# An Antibody on Acyl Carrier Protein: A Walk Through the Interface

Let's open on a single serine. In acyl carrier proteins, a conserved serine at the start of a helix carries the phosphopantetheine arm that holds the growing acyl chain. Our target is a bacterial acyl carrier protein, and our binder, an antibody Fv, sits over that neighborhood.

Target sequence: MQVKIRTFITENMNSRYEEADFIDSDNFFELGYVNSLFAMKLVTFIESEFNIELDVEDIDINNFSSVDNIVELINKKKKDN

Starting antibody, heavy then light chain: VH: QVQLVQSGAEVKKPGSSVKVSCKASGGTDGYYEDSWVRQAPGQGLEWMGWINAEVGRTNYAQKFQGRVIITADESSNTAYMELNSLKSEDTAVYYCAKLIFYLTLSGGSLNLDFTTIWGQGTMVTVSS VL: DIVLTQTPLSLPVSLGDQASISCRSSQSLQDSNGNNWLHWYLQKPGQSPKLLIYKASNRESGVPDRFSGSGSGTDFTLKISRVEAEDLGVYFCSQYMLNTTITFGAGTKLELK

Folding the sequences together gives this model.
């Protein structure tokens, strides 16, 4: 799970930060590695890759800000399925 | 800006089917659904369903469940709506619309915003 | 199903008038973050619908500031401060949250007296 998410973020990062690294707890919005247009691509990736359905309340900075937070969201949505 | 162009008007007999196409001028970035809405002459708007092709999810209005099939071909940027077992009351203009969700960052908050793009409409007439 | 009730169904005006259109929902359209998922469309004669206002109060790009949306929960209002000829047509409220169903109000026809 983490590897797929980490890979997707790395492949879609702002090109100006190509050599930057991050850990799974880093807030990649605050670090400037991604923008809001990328964030919607991330929503599509999460729904299709992990076969879950997100609602408007799931799409929140606290859920999407790091790899760790995204993993936690996915686990919550799969358990509630 | 992306534009949606729909297939031409159709005249159909009761009991037949119709398939309307909706071609986008280019790809759509972000999170979107291809939605279908119809409007009978002199009447309001009626949502039929949408498809999110990238996720593989459909959602149909209860009224049309079992009669409507919405599909998409991502390689051609084209969505389709097929309506089966046509009746005279299905005479309407059929619109495709892209429903686009996007995120904006404002004051440290991630805001989920919304916009739409509409096709020109396709008149479908069902008569004996 | 969520039902949207628009009033009035017909709104005759003179150019320069203020216009006000109501949309009431059978269920709250407010999410836990305080966002209201009620949208307004204008369909001018012979045209496709166009988005004017999204999430109750946000103007779509290119929409003049004489249009304003307000309300929350179940009660929503669209106001036009000074009606112009280009504003004539049918106004629809609509509800849509991500991954849900969509409904429309019956429409309000804004027309000259």
């Amino acid at each position: 799970m983490q590897v797929k998410i980490r890979t997707f973020i790395t492949e879609n990062m702002n090109s100006r930060y190509e050599e930057a690294d991050f850990i799974d707890s880093d807030n990649f919005f605050e670090l400037g590695y991604v923008n809001s247009l990328f964030a919607m691509k991330l929503v599509t990736f999460i729904e299709s890759e992990f076969n879950i359905e997100l609602d408007v309340e799931d799409i929140d900075i606290n859920n999407f800000s790091s790899v760790d937070n995204i993993v936690e969201l996915i686990n919550k949505k799969k358990k509630d399925n | 800006q992306v534009q949606l162009v729909q297939s031409g008007a159709e005249v159909k007999k009761p009991g037949s089917s119709v398939k309307v196409s909706c071609k986008a001028s280019g790809g759509t970035d972000g999170y979107y659904e291809d939605s279908w809405v119809r409007q009978a002459p002199g009447q309001g708007l009626e949502w039929m369903g949408w498809i999110n092709a990238e996720v593989g999810r459909t959602n149909y209005a209860q009224k049309f469940q079992g009669r409507v099939i919405i599909t998409a071909d991502e390689s051609s940027n084209t969505a389709y709506m097929e309506l089966n077992s046509l009746k005279s009351e299905d005479t309407a203009v059929y619109y495709c619309a892209k429903l686009i969700f996007y995120l904006t960052l404002s004051g440290g908050s991630l805001n989920l915003d919304f916009t739409t793009i509409w096709g020109q409409g396709t008149m479908v007439t069902v008569s004996s | 199903d969520i039902v949207l009730t628009q009033t009035p169904l017909s709104l005759p005006v003179s150019l320069g008038d203020q216009a006000s259109i109501s949309c009431r929902s059978s269920q709250s359209l407010q999410d836990s973050n305080g966002n209201n998922w009620l949208h307004w469309y204008l369909q001018k004669p012979g045209q496709s619908p166009k988005l004017l206002i999204y999430k109750a109060s946000n103007r779509e790009s290119g929409v003049p500031d004489r249009f304003s949306g307000s309300g929350s929960g179940t009660d929503f209002t669209l106001k036009i401060s000074r009606v112009e000829a280009e504003d004539l047509g049918v106004y629809f409220c609509s509800q849509y949250m991500l991954n849900t169903t969509i409904t429309f109000g019956a429409g309000t026809k804004l027309e000259l007296k």

The serine is target S36. Around it lie greasy residues such as M40, V56 and I59, and a good deal of negative charge: E47, E53, E57, D60. Antibody residues are numbered sequentially along each chain. Every structure and every binding effect here is computed; none has been measured.

We take mutations in turn, each candidate built on the best design so far, which I'll call the reference. Try to guess each outcome.

## Candidate 1: heavy L112->Y / light M97->I

Binding to the target is what is examined for heavy L112->Y / light M97->I, and the predicted result is a large loss relative to the reference. The starting antibody stays.

Heavy L112, in CDR-H3, sits against target M40, V56 and I59. Tyrosine keeps V56 and I59 but loses M40. Light M97, in CDR-L3, touches V56, and so does its isoleucine replacement. Elsewhere, heavy V55 lets go of T44 and E47. One plausible reason is that the bulkier, more polar tyrosine fits this greasy spot less well, though the two mutations aren't separated.

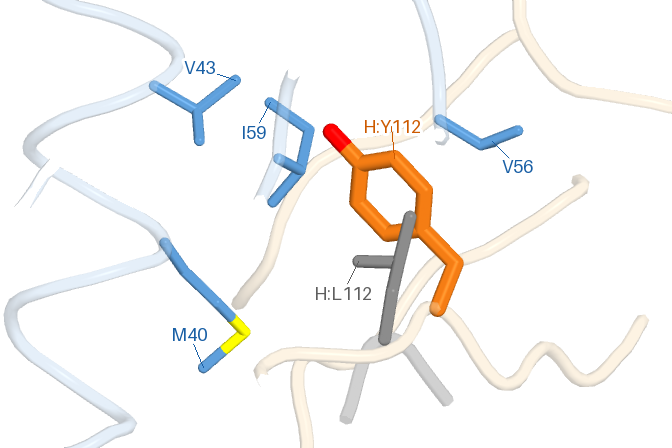
Heavy L112->Y beside target M40, V43, V56 and I59, with the old side chain gray, the new one orange and the target's residues blue. Here and below, any dashes link polar atoms that lie close in one sampled model; the text counts only contacts that most of the models share.

## Candidate 2: heavy F101->D / heavy L110->N

If the binder is given heavy F101->D / heavy L110->N, it will likely bind the target much worse. The reference is unchanged.

Both positions are in CDR-H3. Phenylalanine 101 makes only light contact with target M40, while L110 rests against I61. The model places neither replacement with any confidence, so we can't read new contacts. The likely problem is putting a charged and a polar side chain where greasy ones faced greasy target residues. Which of the two hurts more is unknown.

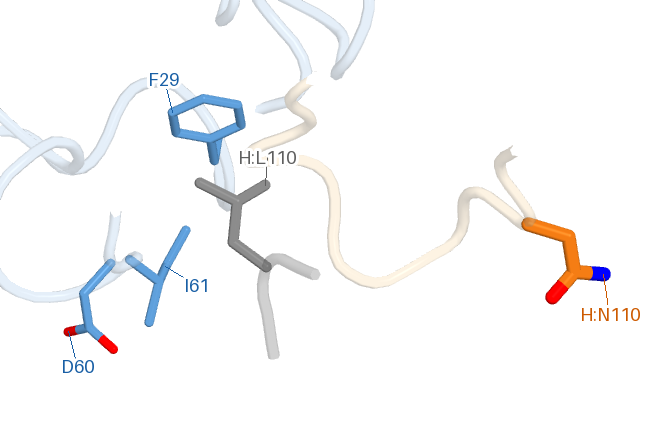
Heavy L110->N, laid onto the earlier design's pose, near target F29, D60 and I61.

## Candidate 3: heavy L105->N / heavy L110->I

For binding to the target, heavy L105->N / heavy L110->I is predicted to be inconsequential. Neither mutation is carried forward.

Here is L110 again, now as isoleucine, which keeps a light touch on target I61. Leucine 105, also in CDR-H3, only grazes I61 to begin with, and asparagine there has no lasting contact. Nearby, heavy L103 loses its packing against A39 and I59. Isoleucine is as greasy as leucine, which may be why this swap at 110 is tolerated.

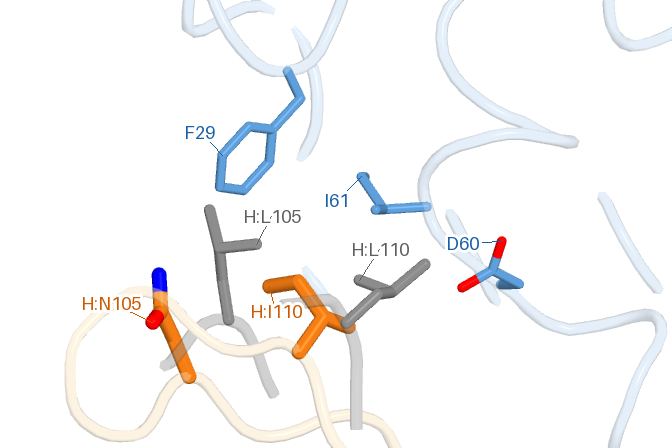
Heavy L110->I and heavy L105->N near target F29, D60 and I61.

## Candidate 4: heavy G30->Q / heavy R57->G

Binding to the target is what is examined for heavy G30->Q / heavy R57->G, and the predicted result is a loss relative to the reference, which stays in place.

Arginine 57, in CDR-H2, forms salt bridges with target E47 and E53, and its side chain hydrogen-bonds to the backbone of I52. Glycine has no side chain to do any of that. Over in CDR-H1, G30 lightly touches M40 and T44, whereas glutamine hydrogen-bonds to S36. The lost positive charge may matter on such an acidic surface, but the whole antibody also settles into a different pose, so the comparison is blurred.

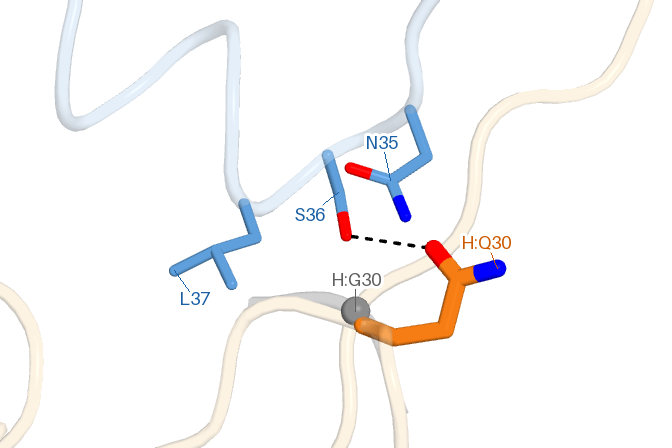
Heavy G30->Q near target N35, S36 and L37, with the old binder laid onto the new pose.

## Candidate 5: heavy G30->D / heavy Y31->F

If the binder is given heavy G30->D / heavy Y31->F, it will likely bind the target worse. We keep the reference.

Tyrosine 31, in CDR-H1, lies against target M40, V43, T44 and E47, and hydrogen-bonds to E47. Phenylalanine keeps only the M40 contact. Next door, the new aspartate just brushes L37, and heavy V55 loses T44. Aspartate adds negative charge near an already acidic target, which may contribute, but the pair can't be untangled.

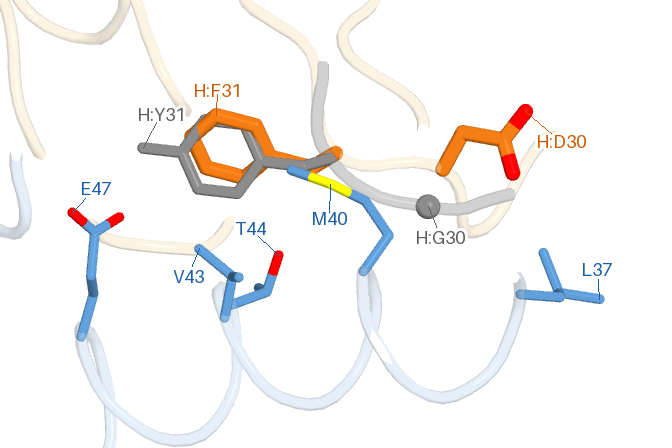
Heavy Y31->F and heavy G30->D near target L37, M40, V43, T44 and E47.

## Candidate 6: heavy E54->G / heavy Y102->E

For binding to the target, heavy E54->G / heavy Y102->E is predicted to be inconsequential. The reference carries on as before.

Glutamate 54, in CDR-H2, makes slight contact with target T44 and S48, and glycine does the same. In CDR-H3, residue 102 grazes M40 as tyrosine or as glutamate. Heavy L103 does lose its backbone hydrogen bond to S36, and L112 loses V56 and I59, yet the prediction hardly moves. Both mutated side chains sit at the margin of the contact, which probably explains the tolerance.

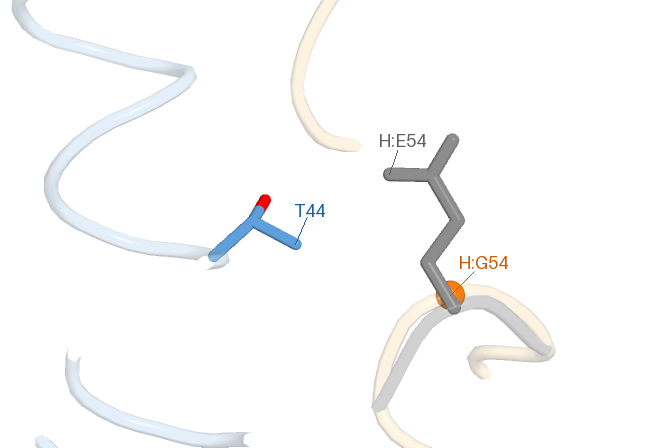
Heavy E54->G near target T44.

## Candidate 7: heavy Y31->L / light S32->M

Binding to the target is what is examined for heavy Y31->L / light S32->M, and the predicted result is parity with the reference, so neither mutation is kept.

Leucine 31 holds on to target V43 but gives up M40, T44, E47 and the hydrogen bond. Light S32, in CDR-L1, bonds to E57 through both its backbone and its side chain; methionine retains only the backbone bond. Meanwhile heavy L110 gains A39, D60 and F64. That added contact may offset the lost polar ones.

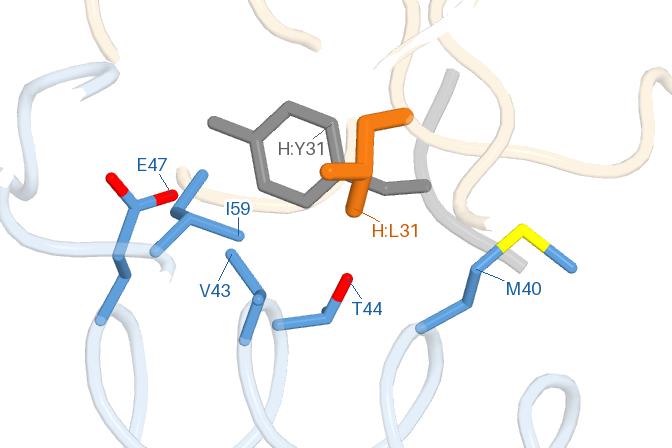
Heavy Y31->L near target M40, V43, T44, E47 and I59.

## Candidate 8: heavy T104->L / light L98->F

If the binder is given heavy T104->L / light L98->F, it will likely bind the target no differently. The reference holds.

Light L98, in CDR-L3, sits against target I59. Phenylalanine reaches D55 and V56 as well. Heavy 104, in CDR-H3, only skims S36 with either residue. On the debit side, heavy L112 loses V56, while light D31 and S32 lose their packing against E57. Perhaps the larger ring's gains are cancelled by these losses.

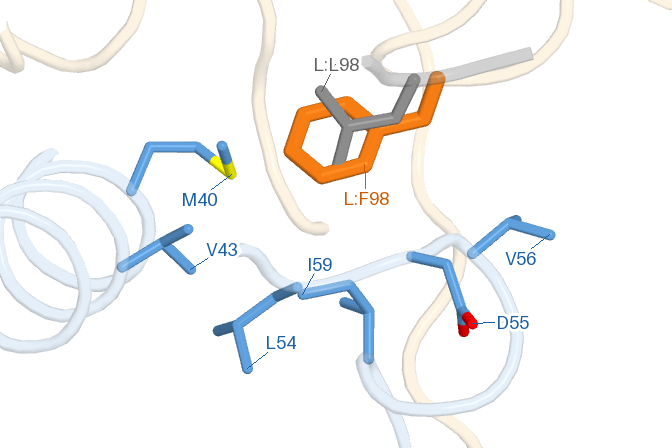
Light L98->F near target M40, V43, L54, D55, V56 and I59.

## Candidate 9: heavy F101->I / light L98->F

For binding to the target, heavy F101->I / light L98->F is predicted to be beneficial. Both mutations are carried forward, and this is the new reference.

Light F98 again covers target D55, V56 and I59. This time its partner is heavy isoleucine 101, which settles firmly against M40 where phenylalanine made only light contact. Some contacts go: R57's salt bridge with E53, L103's backbone hydrogen bond to S36, and light D31's packing on E57. Greater greasy contact from both chains may be the reason, but neither mutation is shown to suffice alone.

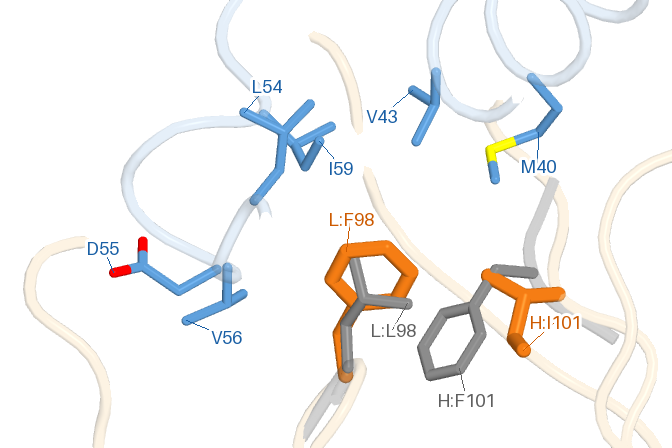
Light L98->F and heavy F101->I near target M40, V43, L54, D55, V56 and I59.

## Candidate 10: light M97->I / light N99->R

Binding to the target is what is examined for light M97->I / light N99->R, and the predicted result is a loss relative to the reference, which therefore stands.

Asparagine 99, in CDR-L3, hydrogen-bonds to target E47 and to the backbone of L54. Arginine keeps the L54 bond and makes a salt bridge with E47, which sounds like an upgrade. But heavy Y31 loses its contacts with V43 and E47, including the hydrogen bond, and isoleucine 97 touches V56 only lightly. The larger arginine may be crowding Y31 off their shared glutamate.

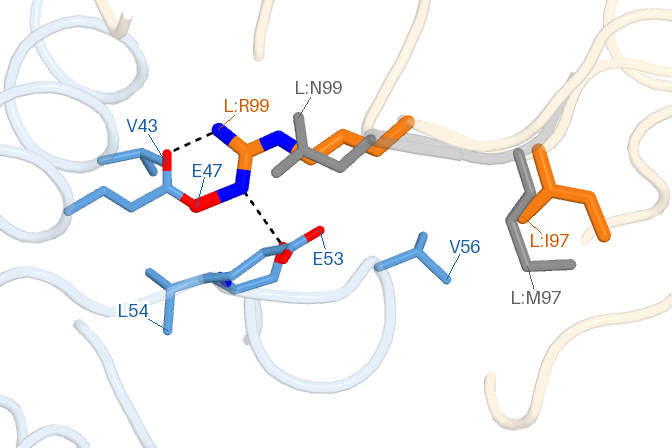
Light N99->R and light M97->I near target V43, E47, E53, L54 and V56.

## Candidate 11: heavy R57->H / light M97->W

If the binder is given heavy R57->H / light M97->W, it will likely bind the target no differently. Neither mutation is adopted.

Histidine 57 still rests against target E53, but the salt bridge with E47 and the bond to I52's backbone are gone. Tryptophan 97 stays on V56, as methionine did, and heavy L110 picks up A39. The contacts don't settle why the loss of the salt bridge costs so little here.

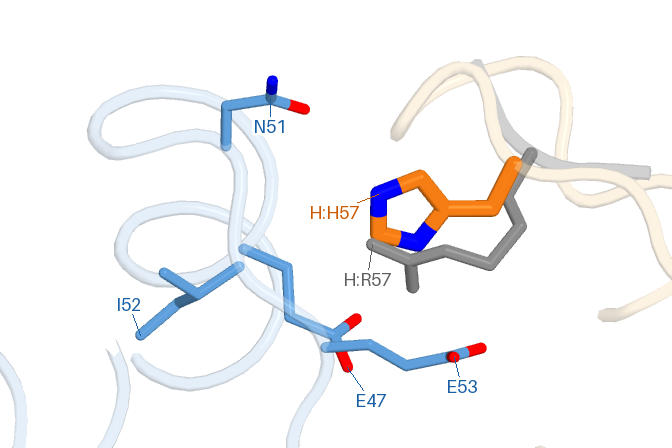
Heavy R57->H near target E47, N51, I52 and E53.

## Candidate 12: heavy R57->T / light F98->K

For binding to the target, heavy R57->T / light F98->K is predicted to be strongly harmful. The reference remains.

Threonine 57 keeps no steady contact. Lysine 98 gains a salt bridge with target E47 and a hydrogen bond to L54's backbone, and stays on I59, but it leaves D55 and V56. Heavy Y31 also loses V43, T44 and its bond to E47. A charged side chain is probably a poor stand-in for an aromatic ring over V56 and I59, though losing the arginine may add to the damage.

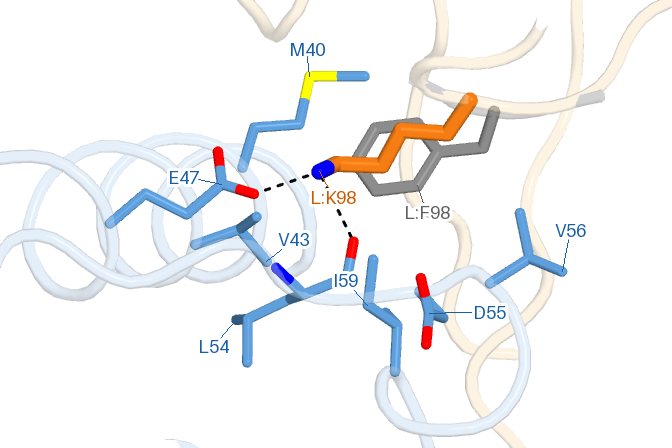
Light F98->K near target M40, V43, E47, L54, D55, V56 and I59.

## Candidate 13: heavy G30->N / light N33->K

Binding to the target is what is examined for heavy G30->N / light N33->K, and the predicted result is a gain over the reference. Both mutations are kept, giving a new reference.

Light N33, in CDR-L1, merely grazes target E57. Lysine forms a salt bridge with D60 and hydrogen-bonds to the backbone of I59. Heavy asparagine 30 touches L37 only lightly. Light D31 no longer sits uncomfortably near E57, and heavy L110 gains A39. A positive charge beside an acidic residue is the likeliest help, but the pair was tested together.

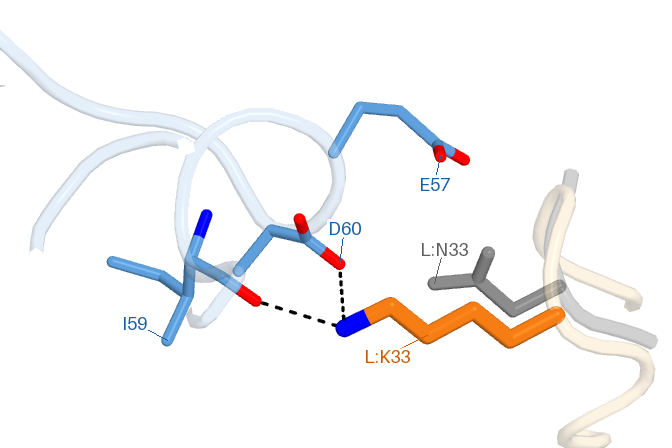
Light N33->K near target E57, I59 and D60.

## Candidate 14: heavy V55->T / light Y96->F

If the binder is given heavy V55->T / light Y96->F, it will likely bind the target worse. The reference is retained.

Valine 55, in CDR-H2, sits against target T44 and E47; threonine shifts to E47 and S48. Heavy E54 moves onto T44, and R57 loses its salt bridge with E47. Light residue 96, in CDR-L3, has no steady target contact before or after. Threonine is about valine's size but more polar, which may suit this spot less well.

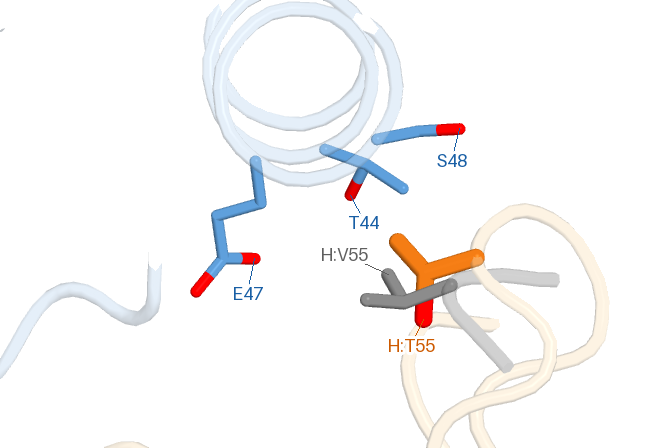
Heavy V55->T near target T44, E47 and S48.

## Candidate 15: heavy I101->W / heavy L105->S

For binding to the target, heavy I101->W / heavy L105->S is predicted to be inconsequential. The reference stays.

Tryptophan 101 remains against target M40, just as isoleucine does. Leucine 105 lightly touches F29, S36 and I61; serine keeps only S36. Around them, R57 regains E53 and L112 gains M40, while L110 loses A39 and L112 loses I59. Gains and losses may simply balance.

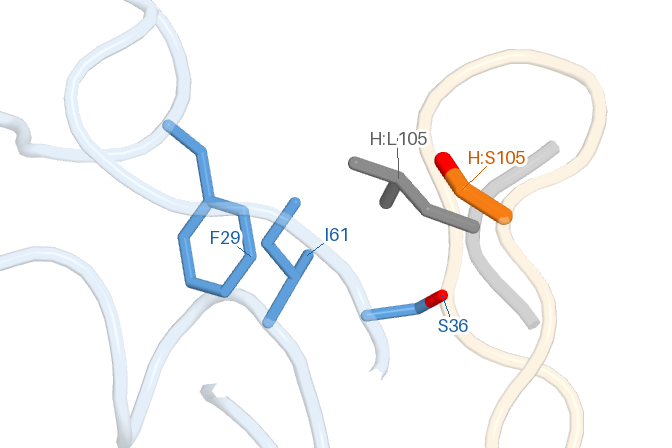
Heavy L105->S near target F29, S36 and I61.

## Candidate 16: heavy E54->G / heavy I101->Y

Binding to the target is what is examined for heavy E54->G / heavy I101->Y, and the predicted result is parity with the reference, so nothing changes hands.

Glycine 54 grazes target T44 and S48 as glutamate did, and tyrosine 101 stays on M40. With the contacts this similar, parity is no surprise.

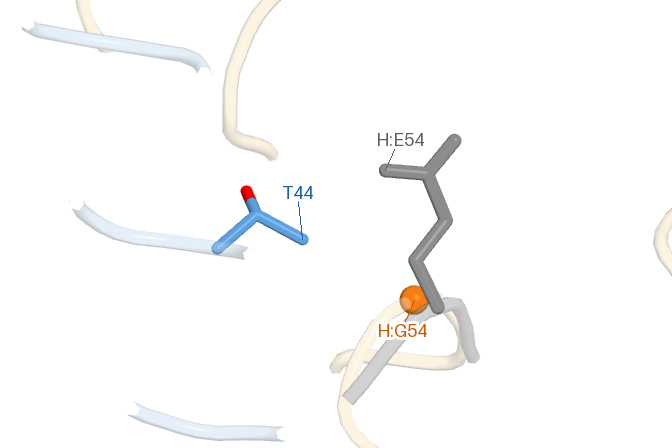
Heavy E54->G near target T44.

## Where the reference ends up

The best design overall is the one from candidate 13. It carries heavy G30->N and F101->I, with light N33->K and L98->F, and is predicted to bind better than the starting antibody. Its modelled interface deserves only moderate confidence.

Final antibody, heavy then light chain: VH: QVQLVQSGAEVKKPGSSVKVSCKASGGTDNYYEDSWVRQAPGQGLEWMGWINAEVGRTNYAQKFQGRVIITADESSNTAYMELNSLKSEDTAVYYCAKLIIYLTLSGGSLNLDFTTIWGQGTMVTVSS VL: DIVLTQTPLSLPVSLGDQASISCRSSQSLQDSKGNNWLHWYLQKPGQSPKLLIYKASNRESGVPDRFSGSGSGTDFTLKISRVEAEDLGVYFCSQYMFNTTITFGAGTKLELK

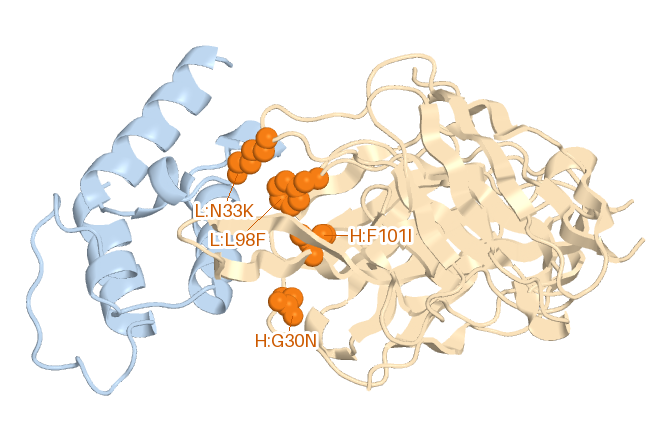
The whole final complex, with the target pale blue, the binder pale orange, and the side chains that differ from the start shown as orange spheres.

## What this target wants from a binder

The predictions favor a greasy center with charge-matched edges. At the center, heavy 101, 110 and 112 and light 98 face target M40, V56, I59 and I61. Light 98 favors an aromatic ring, at least alongside heavy I101. Heavy 101 accepts isoleucine, tryptophan or tyrosine, while candidates with aspartate there, asparagine at heavy 110, or lysine at light 98 fare far worse, always with a second mutation involved. Leucine at heavy 112 and valine at heavy 55 look worth keeping.

At the edges, the target's acids favor positive or hydrogen-bonding partners. Lysine at light 33, facing D60, is the clearest case, though it arrived with heavy N30. Arginine at heavy 57 fits E47, yet histidine was tolerated. Asparagine at light 99 seems preferable to arginine, so extra charge doesn't always pay. Heavy Y31 makes many contacts, but leucine matched it in one pairing, so its necessity is unproven.

Heavy 54 and 105 look permissive. What the predictions advise against is polarity in the greasy center, added negative charge near the acids, and any new contact that displaces a good neighbor.